The target was a CheW-like domain-containing protein from Haliea sp.

Target sequence: MPAALDALASLRERWRASATPVPVVAPVPTPWRGVRVRLAETWQLFPQSALDAVIPCPAVSRIPGTRPFVMGVASWQGGLIPVLSGECLFGLADAPGPARGYALVVRRRGFHFALTTAELRGPLTLAEEAFTESIPPTAPRAEWCSGSVEFGGQVLAVVDIDRLLSDPRLSDTVLPRPCSEESLS

Starting nanobody, numbered sequentially along the chain: QVQLVESGGSLVQPGGSLRLSCAASGRERVIMLMGWFRQAPGKEREFVAAIEMIEGNTNYADSAKGRFTLSRDNTKNTVYLQMNSLKPDDTAVYYCAANTGLDLSYSEEAFQYWGQGTQVTVSS

Computed backbone of the complex, before any changes:
């Protein structure tokens, strides 16, 4: 438990340190590469540059008193990393679904965590002409998106992981509530 | 790390068929791409075919199209190369290769893990 709490505290500190927003208009690298990710029933694109690995969804150790998007911690490369529910984090579910399928390991700007997915499709390489800066108004967490791509007859929002990593609302929600409050009922 | 073991290489007559397999073990990362390269004596190693392990999409070199079929079994972390209508020009050591990265490239440099190879000989 202390090591697991240390992993969550590190994530909180990274979010607190990263509260400054990243500018919206950075050029899209060419060719763009990323993965198609389903969170609940919604498909989005995650850029390759934000991802360290795709792993089988790991066995997760729950930490009492955490929000639903904090599923707990898992073993990874000799240490513990936080595991976050992608569908909960993106506001698409109130509780995480079954831990199955694949997870995305994010290692960037001192962040290190896994994000669960409902489904993953393989890497996609796109030319610059495929992107627009418009974001569908129905995109989940549109404030974390940098644009969209038409693929397979559908418009997919492109997640800008740096905006997610800079969201100040998340820092105070990753740590559990004190244990004494869990006993008040 | 990933370890790749090929099997199925043999001597066959022209027009014959052969099935190669490659089993992957010892990994923490999802293998995103598995494929086959081959090297004939005195020649550079060349791409034959690859399969995206998650979606099953395949890509074939021109020399393999229509004759070779690549498939996968994710429960065994294994890929299979069915080779039909074999020609003497198909004689080579066939190497299994794998990539756990997100770079969707069929160049030799993109594949991080390699098997030791299996010999295919097509002779009249």
């Amino acid at each position: 438990m202390p090591a697991a709490l240390d992993a969550l505290a590190s994530l909180r500190e990274r979010w607190r340190a990263s509260a400054t927003p990243v500018p919206v208009v950075a050029p899209v690298p060419t060719p763009w590469r990323g993965v198609r990710v389903r969170l609940a029933e919604t498909w989005q694109l995650f850029p390759q540059s934000a991802l360290d690995a795709v792993i089988p969804c790991p066995a997760v150790s729950r930490i009492p008193g955490t929000r639903p998007f904090v599923m707990g911690v898992a073993s990874w490369q000799g240490g513990l990393i936080p595991v976050l529910s992608g569908e909960c984090l993106f506001g698409l579910a109130d509780a995480p679904g079954p831990a199955r399928g694949y997870a995305l390991v994010v290692r960037r700007r001192g962040f290190h965590f896994a994000l669960t997915t409902a489904e993953l499709r393989g890497p996609l390489t796109l030319a610059e002409e495929a992107f627009t800066e418009s974001i569908p108004p129905t995109a989940p967490r549109a404030e974390w998106c940098s644009g969209s791509v038409e693929f397979g007859g559908q418009v997919l929002a492109v997640v800008d992981i740096d905006r997610l990593l800079s969201d100040p609302r998340l820092s105070d929600t990753v740590l559990p509530r004190p244990c004494s409050e869990e006993s008040l009922s | 790390q990933v370890q790749l073991v090929e099997s199925g290489g043999s001597l066959v007559q022209p027009g014959g068929s052969l099935r190669l397999s490659c089993a992957a073990s010892g990994r923490e990362r999802v293998i995103m791409l598995m494929g086959w390269f081959r090297q004939a004596p005195g020649k550079e190693r060349e791409f034959v075919a690859a399969i995206e392990m998650i979606e099953g999409n395949t890509n074939y070199a021109d020399s393999a199209k229509g004759r070779f079929t690549l498939s996968r079994d994710n429960t065994k972390n294994t890929v299979y190369l069915q080779m039909n209508s074999l020609k003497p020009d198909d004689t080579a050591v066939y190497y299994c290769a794998a990539n756990t990265g997100l770079d969707l490239s069929y160049s030799e440099e993109a594949f991080q893990y390699w098997g030791q190879g299996t010999q295919v000989t097509v002779s009249s």

All structures and binding outcomes here were computed, and none was tested by experiment.

## Variant 1: positions 54, 55 and 102

With I to L at position 54, E to K at position 55 and L to I at position 102, the binder's predicted hold on the target was far weaker. In the starting design, which served as the parent, binder I54 lay against target Y102 and L120, binder E55 formed a salt bridge with target R36, and binder L102 touched target Q48 and L51.

The variant could not be placed reliably, so its contacts were unknown. A lysine facing an arginine plausibly turned attraction into repulsion, but no single edit could be blamed. The parent was kept.

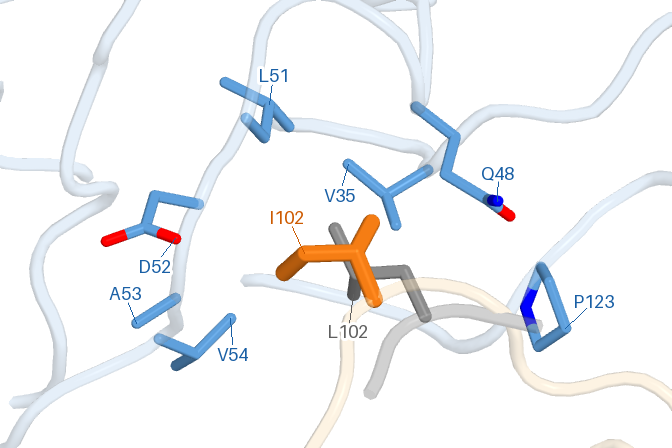
L to I at position 102 is shown near target Q48, L51 and D52, with the old side chain gray, the new one orange and target residues blue. Here and below, any dashes link polar atoms that lie close in one sampled model; only those that persist from model to model count as bonds in the text.

## Variant 2: positions 30, 102 and 104

Carrying V to F at position 30, L to V at position 102 and L to A at position 104, the binder was greatly impaired in predicted binding relative to the parent. Binder V30, in CDR1, had nestled among target V54, I55, P56 and Y102, while binder L104, in CDR3, had met target P123.

No dependable binding mode emerged. Phenylalanine may have crowded one patch while the smaller CDR3 residues underfilled another, though these effects could not be separated. The edits were dropped.

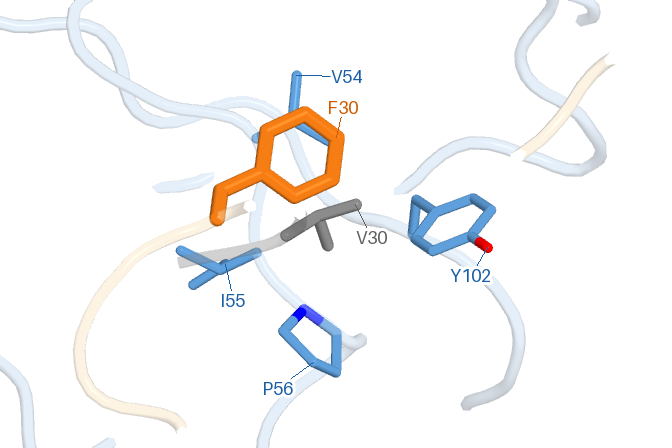
V to F at position 30 is shown near target V54, I55, P56 and Y102, with the variant laid onto the parent's pose.

## Variant 3: position 54

The predicted effect of I to Y at position 54, judged against the parent, was a large reduction in binding. This CDR2 isoleucine had rested on target Y102 and L120, and with tyrosine the binder's placement became uncertain. The larger, hydroxyl-bearing ring may have fitted poorly against that hydrophobic surface. Isoleucine stayed.

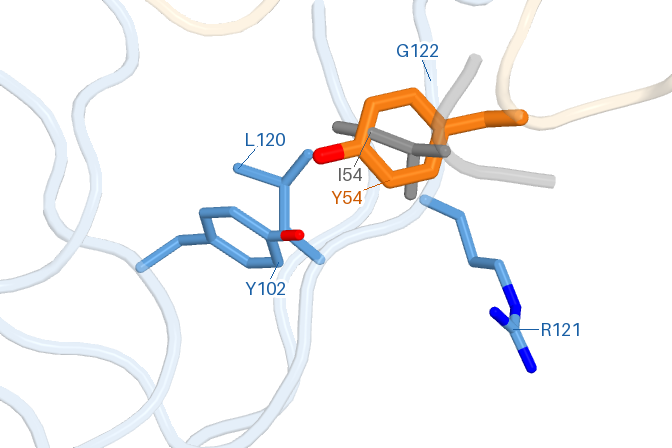
I to Y at position 54 is shown with target Y102, L120, R121 and G122.

## Variant 4: position 30

The edit V to P at position 30 severely compromised predicted affinity compared with the parent. Besides its side-chain packing, binder V30 had shared a backbone hydrogen bond with target V54. Proline lacks an amide hydrogen and restricts the backbone, so it may have disrupted this pairing, although there was no trustworthy pose to check. Valine was retained.

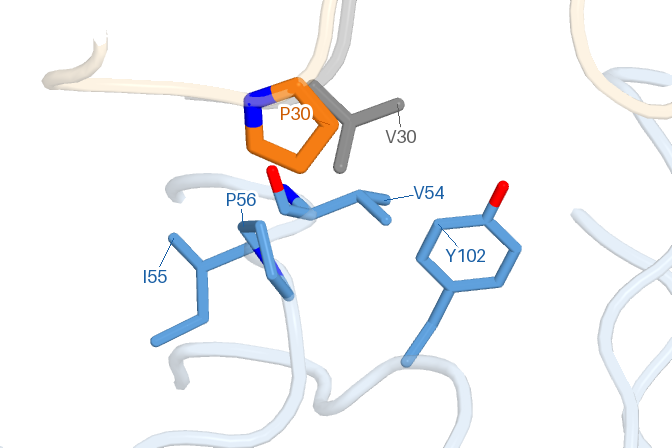
V to P at position 30 is overlaid on the parent's pose beside target V54, I55, P56 and Y102.

## Variant 5: position 29

Versus the parent, the variant with R to T at position 29 was predicted to be the weaker binder. Binder R29 had formed a salt bridge with target D52, hydrogen-bonded to its backbone and lain along target A53 and W76. Threonine only grazed target V54, I55, P56 and W76. It probably lacked the reach to replace arginine's packing and polar contacts, and it was not kept.

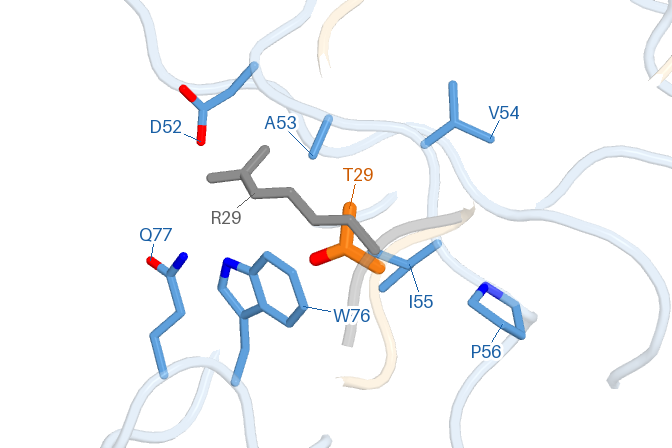
R to T at position 29 is shown with target residues including D52, A53 and W76.

## Variant 6: positions 32, 102 and 108

The edits were M to L at position 32, L to V at position 102 and E to P at position 108, and the computed verdict was that they stabilized binding relative to the parent. Binder L32 kept methionine's contact with target V54 but not with P123. Binder V102 touched target D52 instead of Q48 and L51, and position 108 made no lasting contact before or after.

Elsewhere, binder L33 gained packing against target P123, and binder L104 against target R33 and G34. Binder R29 lost its salt bridge to target D52, and binder I54 lost contact with target L120. The new packing may have outweighed those losses, suggesting that this salt bridge was dispensable. No edit could be credited alone, and all three passed into the new parent.

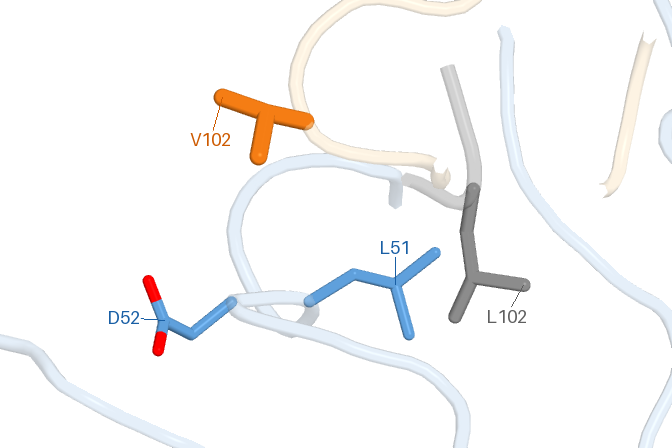
L to V at position 102 is shown beside target L51 and D52, with the old binder laid onto the new pose.

## Variant 7: position 52

With E to Y at position 52, the binder's modeled grip was much weaker than the new parent's. Binder E52, in CDR2, had touched target P123, and tyrosine spread across target R121, G122 and P123. Binder I54 regained target L120, but binder L33 lost target P123.

The ring may have displaced a useful neighbor, or the negative charge may have mattered near target R121. Wider contact was evidently not enough, and the edit was discarded.

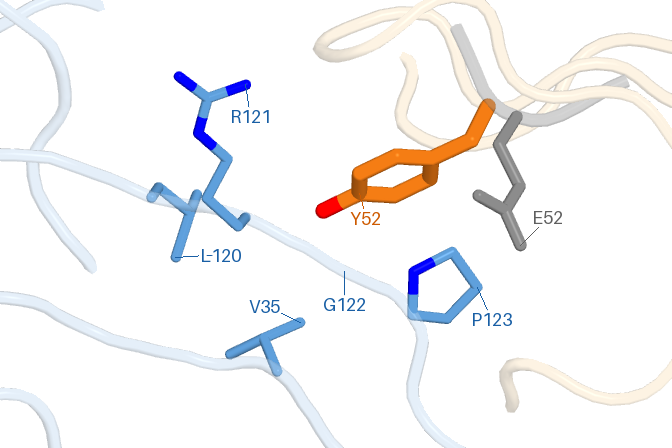
E to Y at position 52 is shown with target residues including R121, G122 and P123.

## Variant 8: position 30

Carrying V to K at position 30, the binder was expected to bind far less well than the parent. Valine had occupied the largely nonpolar patch around target V54, I55, P56 and Y102, and the lysine variant found no convincing pose. Burying a charge there would probably be costly. Together with the proline result, this suggested a site suited to a compact hydrophobic residue with an ordinary backbone. The parent stood.

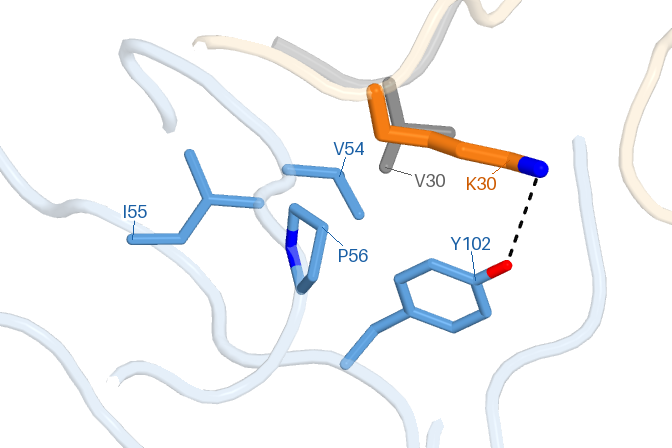
V to K at position 30 is shown with target V54, I55, P56 and Y102.

## Variant 9: positions 29, 102 and 104

The combined effect of R to S at position 29, V to T at position 102 and L to F at position 104 was a steep fall in predicted binding from the parent. Binder S29 lost arginine's hydrogen bond to the target D52 backbone and only brushed target A53, V54, I55 and W76. Binder T102 touched target L51 as well as D52. Binder F104 added packing with target V35 and L51, and its backbone kept a hydrogen bond to target Q48 but lost that to target R33.

Shortening residue 29 had already hurt in variant 5 and may have contributed again, but its share was unknown. None of the edits was kept.

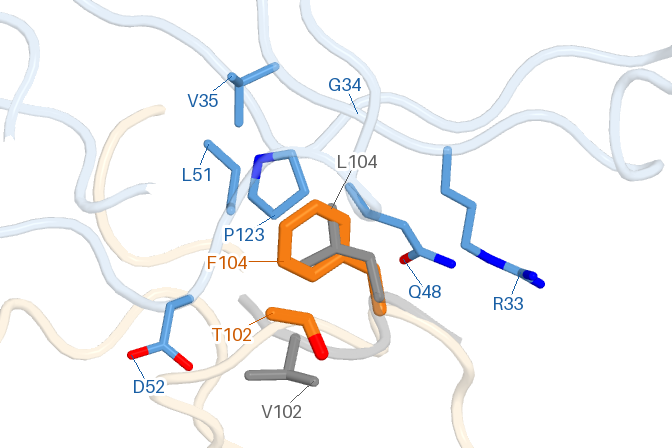
L to F at position 104 and V to T at position 102 are shown near target R33, Q48, L51 and D52.

## Variant 10: position 102

The edit V to A at position 102 boosted predicted affinity over the parent. Valine had leaned on target D52, whereas alanine formed a backbone-to-backbone hydrogen bond with target L51. Removing the branched side chain probably let the main chains approach closely enough to pair. Binder V30 lost contact with target P56, apparently an affordable cost. This variant became the parent.

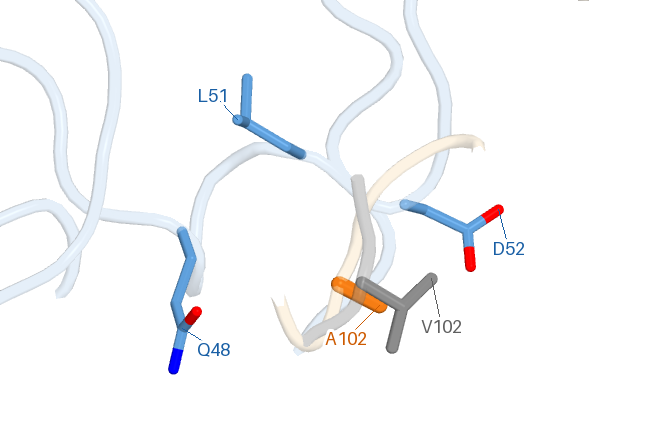
V to A at position 102 is shown with target Q48, L51 and D52.

## Variant 11: position 33

Versus that parent, the variant with L to I at position 33 was predicted to be the stronger binder. This CDR1 residue sat against target P123 both before and after, so the contacts did not explain the gain. Isoleucine's branching nearer the backbone may have suited the local shape. The edit was carried forward.

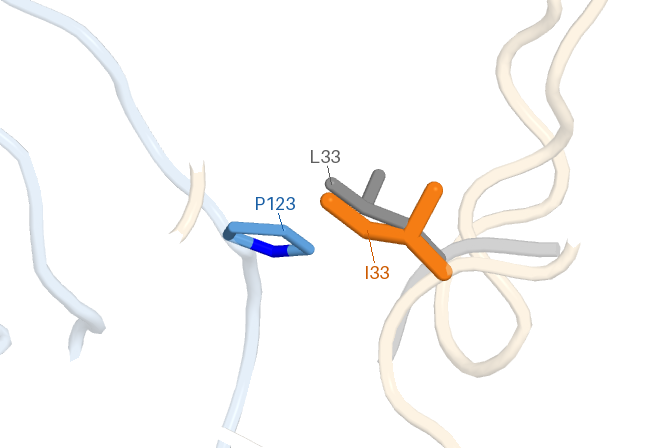
L to I at position 33 is shown beside target P123.

## Variant 12: position 102

For A to T at position 102, the computed verdict was that binding was less stable than in the parent. The backbone hydrogen bond to target L51 disappeared, threonine settled against target D52, and binder V30 regained target P56. This resembled the earlier arrangement with valine, which has a similar branched shape, and supported the inference that a small residue allowed the backbones to pair. Alanine stayed.

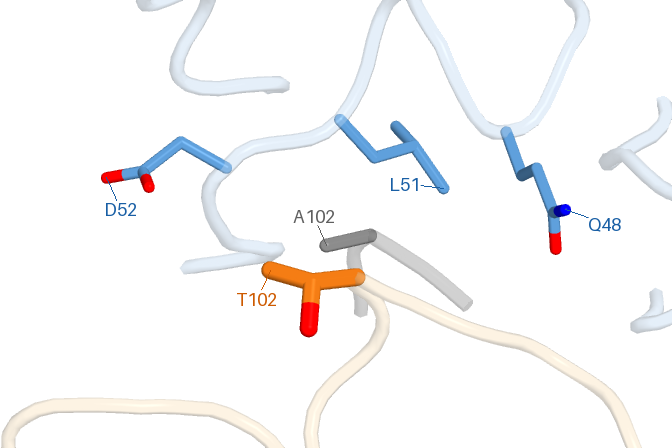
A to T at position 102 is shown with target Q48, L51 and D52.

## Variant 13: position 100

With T to E at position 100, the binder's predicted hold was far weaker than the parent's. This CDR3 threonine had only skimmed target D52, A53 and V54, and glutamate skimmed just A53 and V54. Farther away, binder A102 lost its hydrogen bond with target L51 and binder E28 lost target W76, although binder V30 and I54 picked up target P56 and L120, respectively.

A longer, negative side chain near target D52 may have shifted the loop. Light contact had not meant freedom to change, and threonine was retained.

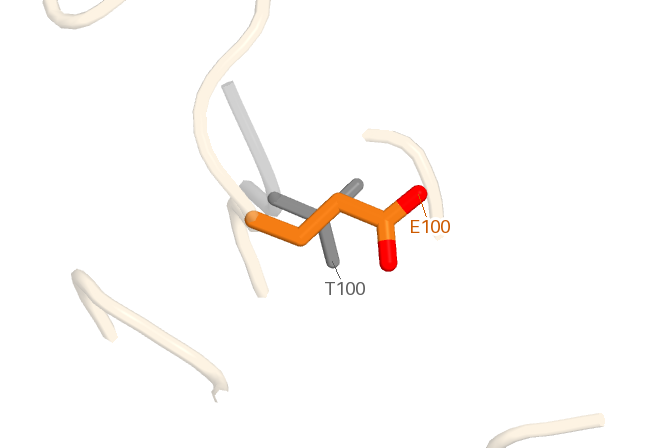
T to E at position 100 is shown with no target residue close enough to be drawn.

## Variant 14: positions 29, 30 and 105

Carrying R to V at position 29, V to R at position 30 and S to T at position 105, the binder was heavily impaired in modeled binding relative to the parent. Binder V29 kept target W76 but lost A53. Binder R30 preserved the backbone bond with target V54 and the packing against target V54 and Y102, but lost I55. Binder residue 105 touched target R33 either way.

Poorer CDR1 packing would agree with earlier results at positions 29 and 30, though the edits were not tested separately. The parent was unchanged.

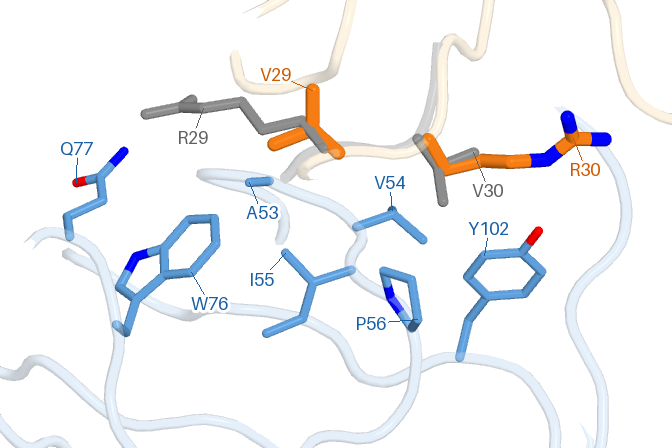
V to R at position 30 and R to V at position 29 are shown near target A53, V54, I55 and W76.

## Variant 15: position 104

The predicted effect of L to S at position 104, judged against the parent, was a large loss of binding. Leucine had covered target R33, G34, Q48 and P123, with its backbone hydrogen-bonded to Q48. Serine touched only target R33 and Q48, and its backbone bonded to R33 instead.

Binder S105 also lost target R33. New contacts from binder L32 to target Q48 and binder I33 to target R33, and a hydrogen bond from binder E52 to target T125, did not compensate. Leucine's nonpolar bulk probably mattered more, and it stayed.

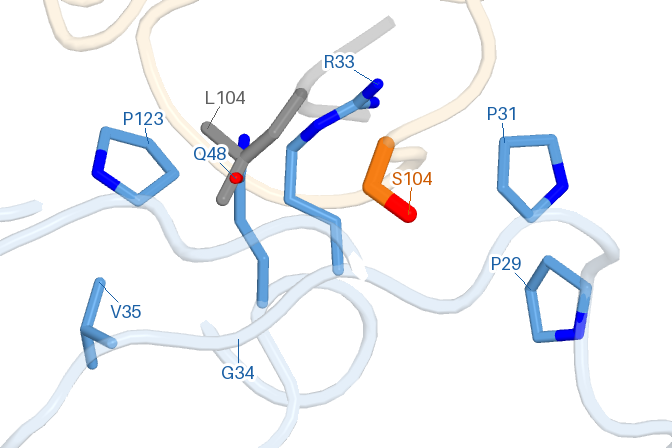
L to S at position 104 is shown with target residues including R33, G34, Q48 and P123.

## The resulting design

Variant 11 was the best overall, with a confidently modeled interface and far better predicted binding than the start. It carried M to L at position 32, L to I at position 33, L to A at position 102 and E to P at position 108.

Final sequence: QVQLVESGGSLVQPGGSLRLSCAASGRERVILIMGWFRQAPGKEREFVAAIEMIEGNTNYADSAKGRFTLSRDNTKNTVYLQMNSLKPDDTAVYYCAANTGADLSYSPEAFQYWGQGTQVTVSS

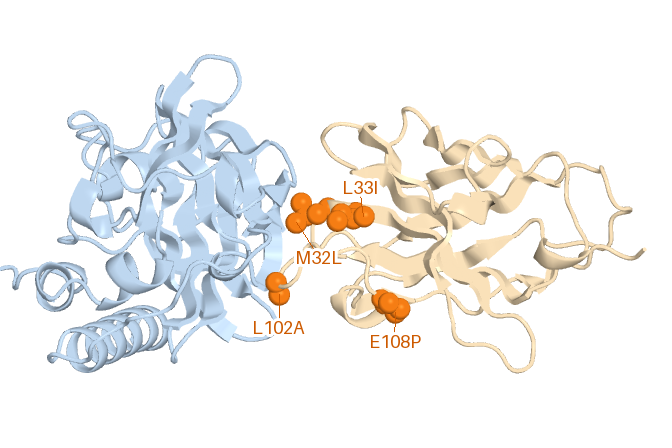
The whole final complex is shown with the target pale blue, the binder pale orange and side chains that differ from the start as orange spheres.

The predictions favored a binder that paired its backbone with target L51 and V54, through a small alanine at position 102 and a compact valine at position 30. Around these, they favored aliphatic packing from binder I33 on target P123 and binder L104 across target R33, G34, Q48 and P123, along with the long binder R29 against target A53 and W76. In CDR2, they preferred E52 and I54 to tyrosine, and the best design retained binder E55 opposite target R36. The individual value of binder E55, L32 and P108 was never isolated.

The predictions argued against proline or a positive charge at binder position 30, short residues at 29, glutamate at 100, branched residues at 102 and a small polar residue at 104.